# Nanobody swaps against a DinB-like protein

The target is a DinB-like domain-containing protein from Bacteroidota.

Target sequence: MKKVAKENLIQLSGMLQLISKEQYTQNSEILSGSSVGQHIRHILEFYLLLVSGSFSGIISYDKRQRDKQIEENPLIALETIDRLLKGIDTLDLGQTVKFEGDFTTDGSHDNFTASSVGRELAYCIEHSIHHQAIIKAGLIGLGLSALTDEDFGVAYSTIRYRKNQCAQ

Starting nanobody, numbered sequentially: DVQLQASGGGSVQAGGSLRLSCVASQNTLFNFLYGWYRQVPGSQRERVALIGYNRKAYAGSVEGRFTISRDNAKNSIYLQMNNLKPEDSAVYYCRAMGYDTYWGQGTQVTVSS

Here is the predicted structure of the unmutated complex.
Amino acid sequence: MKKVAKENLIQLSGMLQLISKEQYTQNSEILSGSSVGQHIRHILEFYLLLVSGSFSGIISYDKRQRDKQIEENPLIALETIDRLLKGIDTLDLGQTVKFEGDFTTDGSHDNFTASSVGRELAYCIEHSIHHQAIIKAGLIGLGLSALTDEDFGVAYSTIRYRKNQCAQ
Amino acid sequence: DVQLQASGGGSVQAGGSLRLSCVASQNTLFNFLYGWYRQVPGSQRERVALIGYNRKAYAGSVEGRFTISRDNAKNSIYLQMNNLKPEDSAVYYCRAMGYDTYWGQGTQVTVSS
Repeated sequence: MKKVAKENLIQLSGMLQLISKEQYTQNSEILSGSSVGQHIRHILEFYLLLVSGSFSGIISYDKRQRDKQIEENPLIALETIDRLLKGIDTLDLGQTVKFEGDFTTDGSHDNFTASSVGRELAYCIEHSIHHQAIIKAGLIGLGLSALTDEDFGVAYSTIRYRKNQCAQ
Repeated sequence: DVQLQASGGGSVQAGGSLRLSCVASQNTLFNFLYGWYRQVPGSQRERVALIGYNRKAYAGSVEGRFTISRDNAKNSIYLQMNNLKPEDSAVYYCRAMGYDTYWGQGTQVTVSS
């Protein structure tokens, strides 16, 4: 699972190396008024909170810092990916943790659910793929589809299915 | 193994200039980001400048004074430091970032008032 997360982060880095700061921060109707940079920041902050929360024993994605530098500068996003590649190597996937979430709109009820670092890493991977699919749609709408490859934002089960069809 | 060799540090009066160099022992084209970082004893390393494929980023404290550059033919990155201030005194480290990350050994920069 660590290898999968690291491959996911490297795939993000490929797009980030090519996208301009202007393209990265451009708001888009297809992205519901948000930017590629905001989606990238969201992906990376989930991974960052997993790494830090594994250290404290409590993982809460609601407590993101929303670091403006990550969403405004693709080079800062790339530096963050490099930090995450090391941080993921430090994880103990078997470690039990508490997941803290508030599923109310007014913040009136906090829940702690038993989880593990490995389960939360799987969640971060799927969360990334979901946001990558949104980013890909936004890039196509901006005429920038060349910034991503065929597998960007595609579930791993779908990639395996495509490979098996070529073998048939 | 890739090794990074940083050089060009030294002592200079405030307002002066230095040029730091960082040479890789072999091609690092698979790394997606290069940078310069600095550290004062007792503090964490801080970002100074980053260079990607064709884009640059700077810490606010050095923007307009420092310029990062890259020469792929020489496997080198550089930091031109102009209008140096005493607060720029630190050990400077170069870094190649990507799937494999490499640090250079530091080069001392000392700026006298």

All structures and effects described here come from computational prediction, and none is measured.

## CDR1, CDR2 and the target surface from Ser13 to Leu78

R55L, in CDR2 of the starting baseline, makes the modelled interaction much weaker. The binder's Arg55 hydrogen-bonds to the backbone of target Leu16, Gln17 and Ile19 and rests against Ser20 and Leu75. The mutant has no reliable pose, plausibly because a leucine side chain cannot form those bonds.

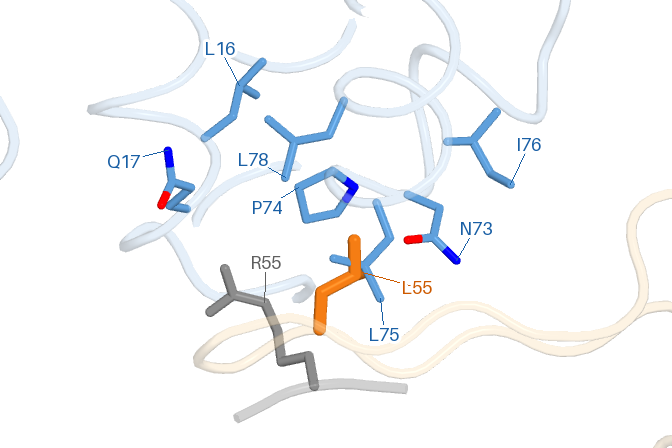
R55L laid onto the baseline pose near target Leu16, Gln17 and Leu75, with the old side chain gray, the new one orange and target residues blue. Dashes in these pictures mark polar contacts in a single prediction; the text goes by what most predictions agree on, which may be fewer bonds.

With F32W in CDR1, the modelled interaction weakens sharply. The binder's Phe32 lies against target Ser13, Gln17 and Leu78, whereas the tryptophan mutant cannot be placed with confidence. The larger ring may be awkward to fit between these helical residues.

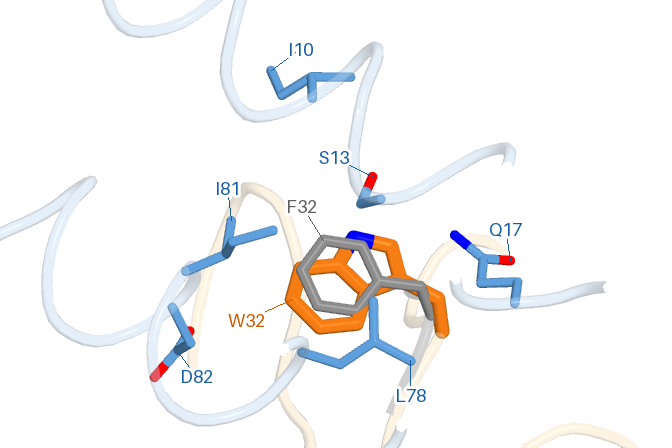
F32W beside target Ser13, Gln17 and Leu78.

F32M/M97W/G98P also gives a far weaker modelled interaction. Besides removing the Phe32 ring, it alters two CDR3 contacts with target Asp82: Met97 packing and a backbone hydrogen bond from Gly98. Proline has no backbone NH to donate, but with three swaps and an uncertain pose, the cause stays open.

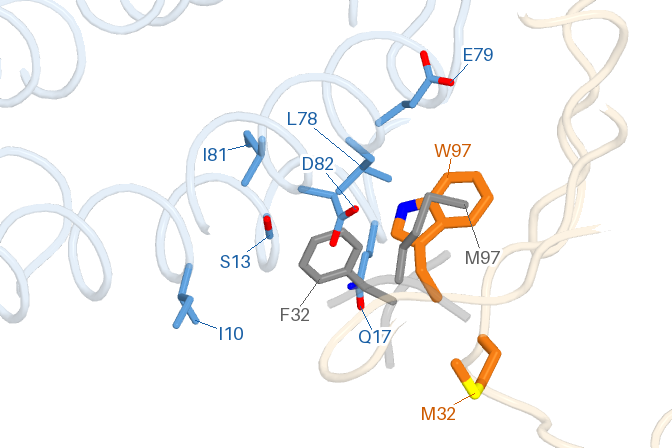
M97W and F32M with target Gln17, Leu78, Glu79 and Asp82.

G52P greatly weakens the modelled interaction. The binder's Gly52 only grazes target Leu75, so lost contact hardly explains why the mutant finds no dependable pose. Proline may force CDR2 into a different shape.

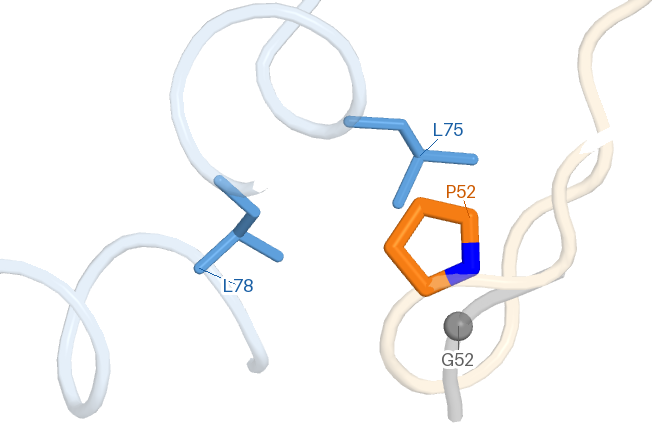
G52P laid onto the baseline pose near target Leu75 and Leu78.

The modelled interaction is much weaker for L50I/G52A/R55K. In the baseline, Leu50 sits against target Leu75 and Glu79, Gly52 skims Leu75 and Arg55 bonds to the target backbone. Each swap looks conservative, yet together they leave the placement unresolved, and no single one can be blamed.

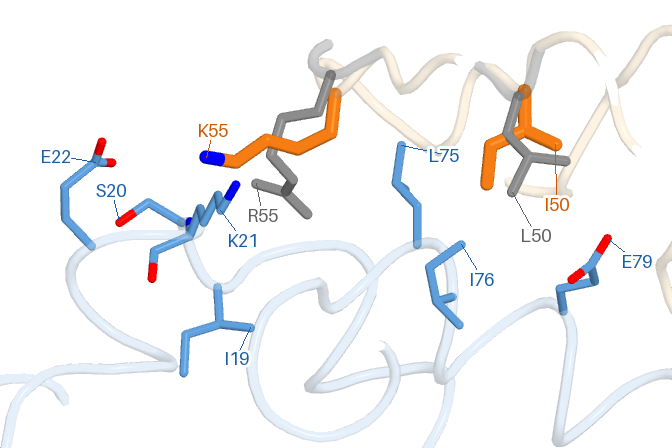
R55K and L50I laid onto the baseline pose near target Ile19, Ser20, Leu75 and Glu79.

R55Y leaves the modelled interaction far weaker, with no trustworthy pose. Tyrosine can hydrogen-bond, but its hydroxyl sits on a rigid ring that may not reach the target backbone at Leu16, Gln17 and Ile19 as arginine does.

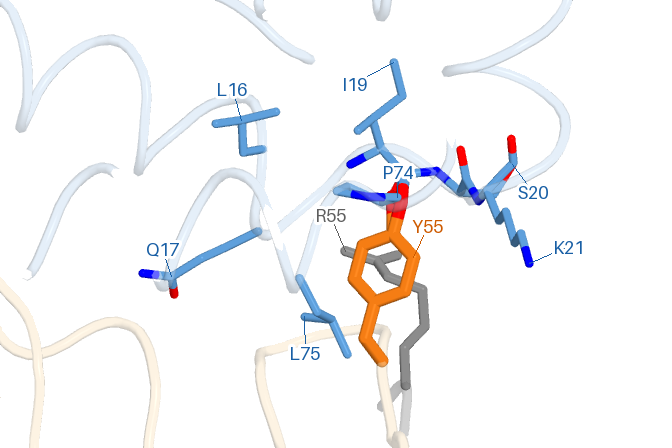
R55Y near target Leu16, Gln17, Ile19 and Ser20.

K56R leaves the modelled interaction essentially unchanged. Both lysine and arginine merely brush target Leu75, so the swap preserves the charge and disturbs little.

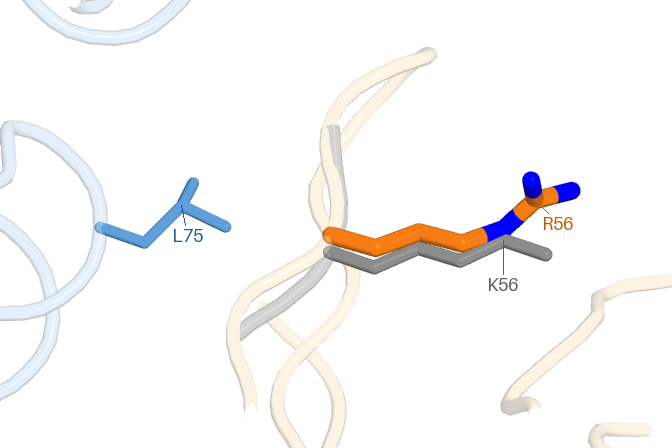
K56R next to target Leu75.

## The CDR loops around target Ile10 and Leu75

Y99E, in CDR3, makes no real difference to the modelled interaction. Glutamate lies against target Ile10 as tyrosine does, suggesting that an aromatic ring is unnecessary here. The binder's Phe32 picks up contacts with target Ile81 and Asp82, without a net benefit, and the starting design remains the baseline.

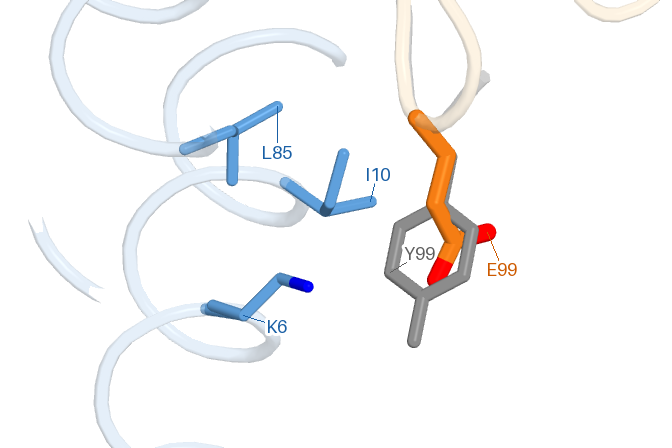
Y99E with target Lys6, Ile10 and Leu85.

L33F/Y53L/K56A weakens the modelled interaction severely, leaving no credible pose. The binder's Leu33 nestles against target Leu75, Leu78 and Glu79, while Tyr53 has no consistent contact and Lys56 only a marginal one. Crowding by phenylalanine is a reasonable suspicion, though this mutant does not isolate it.

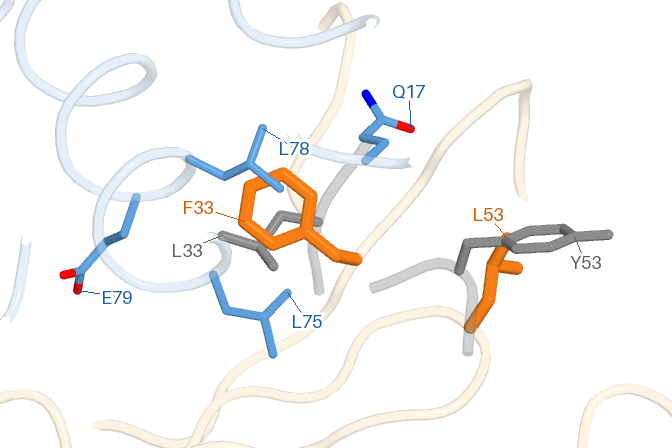
L33F and Y53L with target Gln17, Leu75, Leu78 and Glu79.

L33V alone makes the modelled interaction much weaker, and the mutant's position on the target is uncertain. Valine is still hydrophobic, but it is shorter and branches closer to the backbone. The patch at target Leu75, Leu78 and Glu79 appears to need leucine's particular reach and shape.

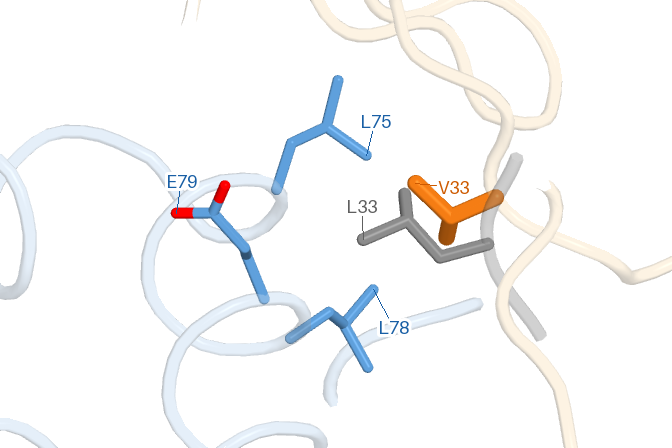
L33V facing target Leu75, Leu78 and Glu79.

For G52K/A57S/Y99R, the modelled interaction falls off steeply. In the baseline, Gly52 and Ala57 both skim target Leu75, Ala57 also grazes Asn73, and Tyr99 meets Ile10. This is another mutant that replaces Gly52 and loses a reliable pose, which hints at a need for glycine, although the other swaps may contribute.

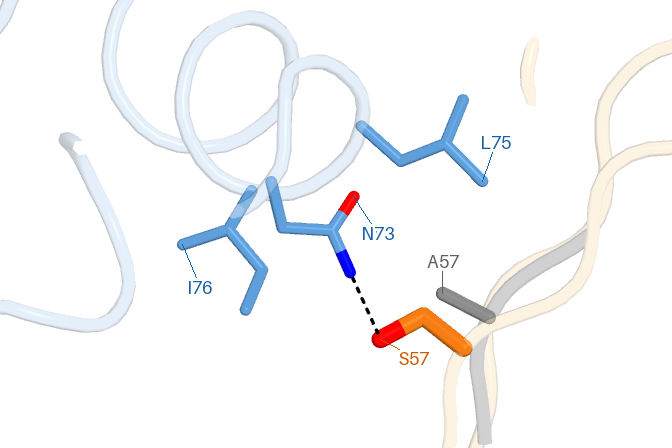
A57S near target Asn73, Leu75 and Ile76.

## Target Gln17 to Ile19

R55N makes the modelled interaction stronger and becomes the baseline. Asn55 keeps the hydrogen bond to the backbone of target Ile19 and the contact with Leu75, while giving up arginine's contacts with Leu16, Gln17 and Ser20. Its neighbours in the binder now engage target Leu18: Tyr53 leans against it and Asn54 hydrogen-bonds to its backbone. A compact polar side chain may let CDR2 settle closer while keeping a backbone bond, a combination that neither leucine nor tyrosine offers.

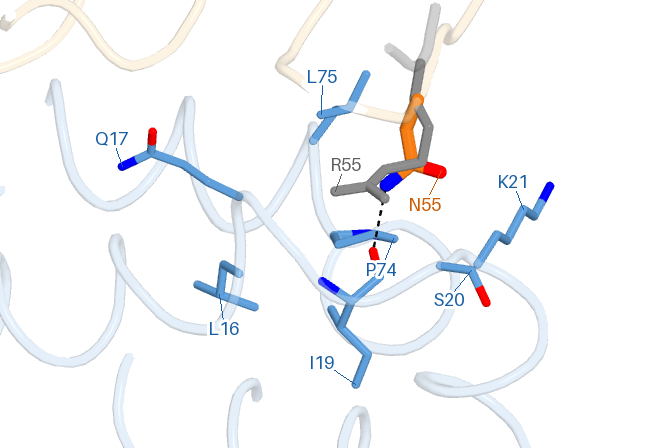
R55N beside target Gln17, Ile19, Ser20 and Leu75.

Adding Y53N leaves the modelled interaction about where it is. The binder's Tyr53 contact with target Leu18 gives way to a faint one with Gln17, and Asn54 loses its bond to the Leu18 backbone. Since these losses cost so little, the Leu18 contacts probably do not by themselves explain the gain from R55N. The baseline keeps Tyr53.

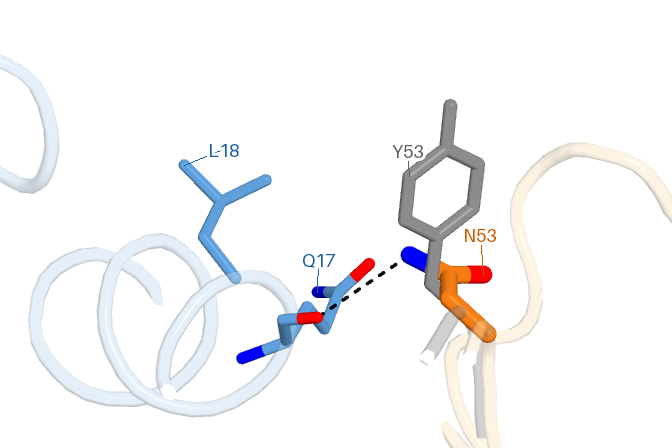
Y53N with target Gln17 and Leu18.

With N31F in CDR1, the modelled interaction holds roughly level. The binder's Asn31 has no lasting contact, and phenylalanine only just reaches target Gln17, so the ring has little to bury itself against. The backbone bond from binder Gly98 to target Asp82 disappears without an evident penalty. The swap is not kept.

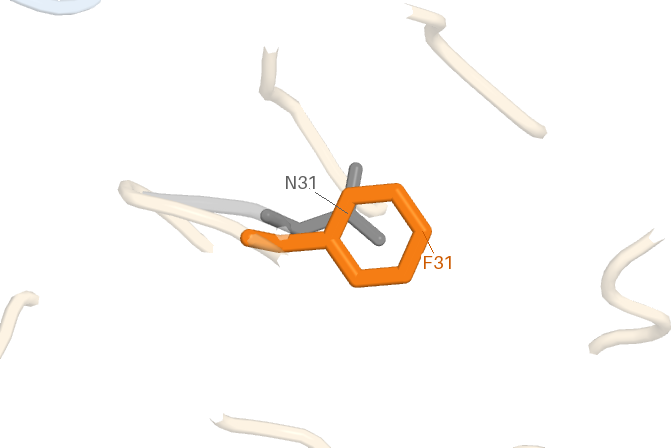
N31F, with no target residue close enough to be drawn.

## The target stretch from Asn73 to Lys86

L50K/A57V/T101Y makes the modelled interaction far weaker than the R55N baseline. There, binder Leu50 and Ala57 both rest on target Leu75, and Thr101 hydrogen-bonds to Asp82 and Lys86. The mutant has no convincing pose. A charge beside Leu75 or a bulky ring at the threonine site could each be harmful, but the three effects cannot be separated.

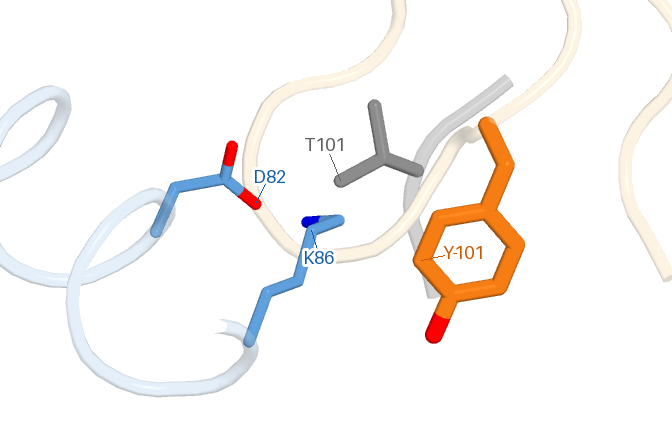
T101Y laid onto the baseline pose near target Asp82 and Lys86.

K56T/A57D/Y99E strengthens the modelled interaction, and all three swaps join R55N in the baseline. The binder's Asp57 trades alanine's contact with target Leu75 for packing and a hydrogen bond with Asn73, whose amide suits a carboxylate partner. Thr56 still only brushes Leu75, Glu99 still meets Ile10, and Thr101 loses its bond to Lys86. The Asn73 bond is a plausible source of the gain, especially as Y99E alone is neutral on the starting design. However, A57D is never tested alone, and the trio also makes the binder more negative.

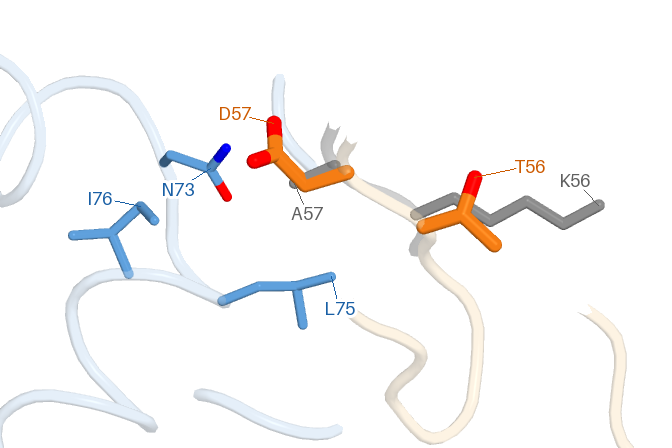
A57D and K56T near target Asn73, Leu75 and Ile76.

With F32W/Y53R/M97L, the modelled interaction gets weaker, so the baseline stands. Here Phe32 touches target Ile10, Ser13, Gln17, Leu78, Ile81, Asp82 and Leu85, and Trp32 keeps all but Ile10. Binder Leu33 also loses target Leu78. Arg53 retains the Leu18 contact, Leu97 adds Glu79 to Asp82, and Asn55 gains a bond to the backbone of target Lys21, but these do not compensate. Tryptophan may be disturbing CDR1 packing, consistent with F32W alone, though the other swaps could share responsibility.

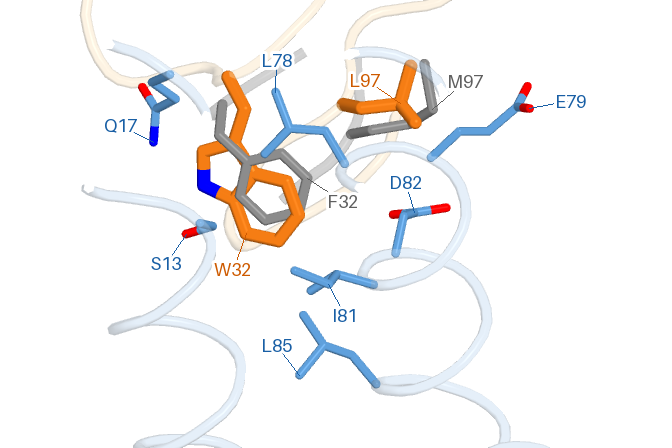
F32W and M97L with target Gln17, Leu78, Glu79, Asp82 and Leu85.

## What the target asks of a binder

The best design is R55N/K56T/A57D/Y99E. It has a confidently predicted interface and a much stronger modelled interaction than the starting nanobody.

Final sequence: DVQLQASGGGSVQAGGSLRLSCVASQNTLFNFLYGWYRQVPGSQRERVALIGYNNTDYAGSVEGRFTISRDNAKNSIYLQMNNLKPEDSAVYYCRAMGEDTYWGQGTQVTVSS

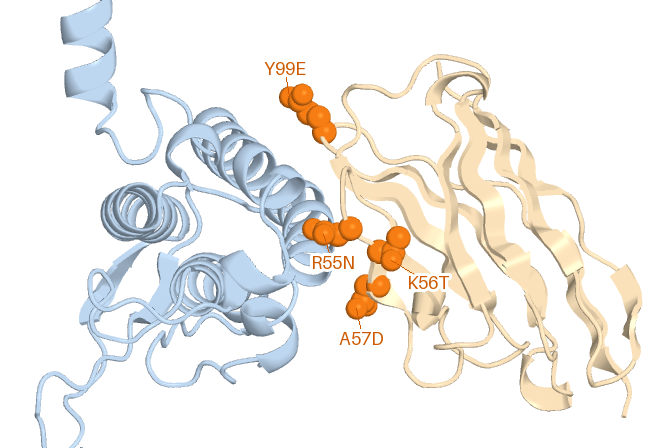
The final complex, with the target pale blue, the binder pale orange and the side chains that differ from the start as orange spheres.

The predictions favor a closely fitted hydrophobic centre. Binder Phe32 lies between target Ser13, Gln17 and the Leu78 to Leu85 stretch, Leu33 covers Leu75 and Leu78, and Leu50 adds to the packing on Leu75. Shape seems to matter as much as hydrophobicity, since tryptophan at 32 and valine at 33 each weaken the modelled interaction on their own.

In CDR2, the predictions favor glycine at 52 and a compact polar residue at 55, with asparagine bonding to the backbone of target Ile19. Aspartate at 57, facing target Asn73, belongs to the best combination, though its own share is unknown. Proline at 52 and leucine or tyrosine at 55 are swaps to avoid.

The target's acidic residues have polar partners in the model. Glu79 takes a hydrogen bond from binder Tyr37 and a salt bridge from Arg47, while Asp82 takes a salt bridge from Arg95 and a hydrogen bond from Thr101. None of these binder residues is swapped alone, so their importance is inferred from structure. Binder positions 31, 53, 56 and 99 each tolerate the single swap tried there, and the predictions favor exploring such edge positions while preserving the central packing.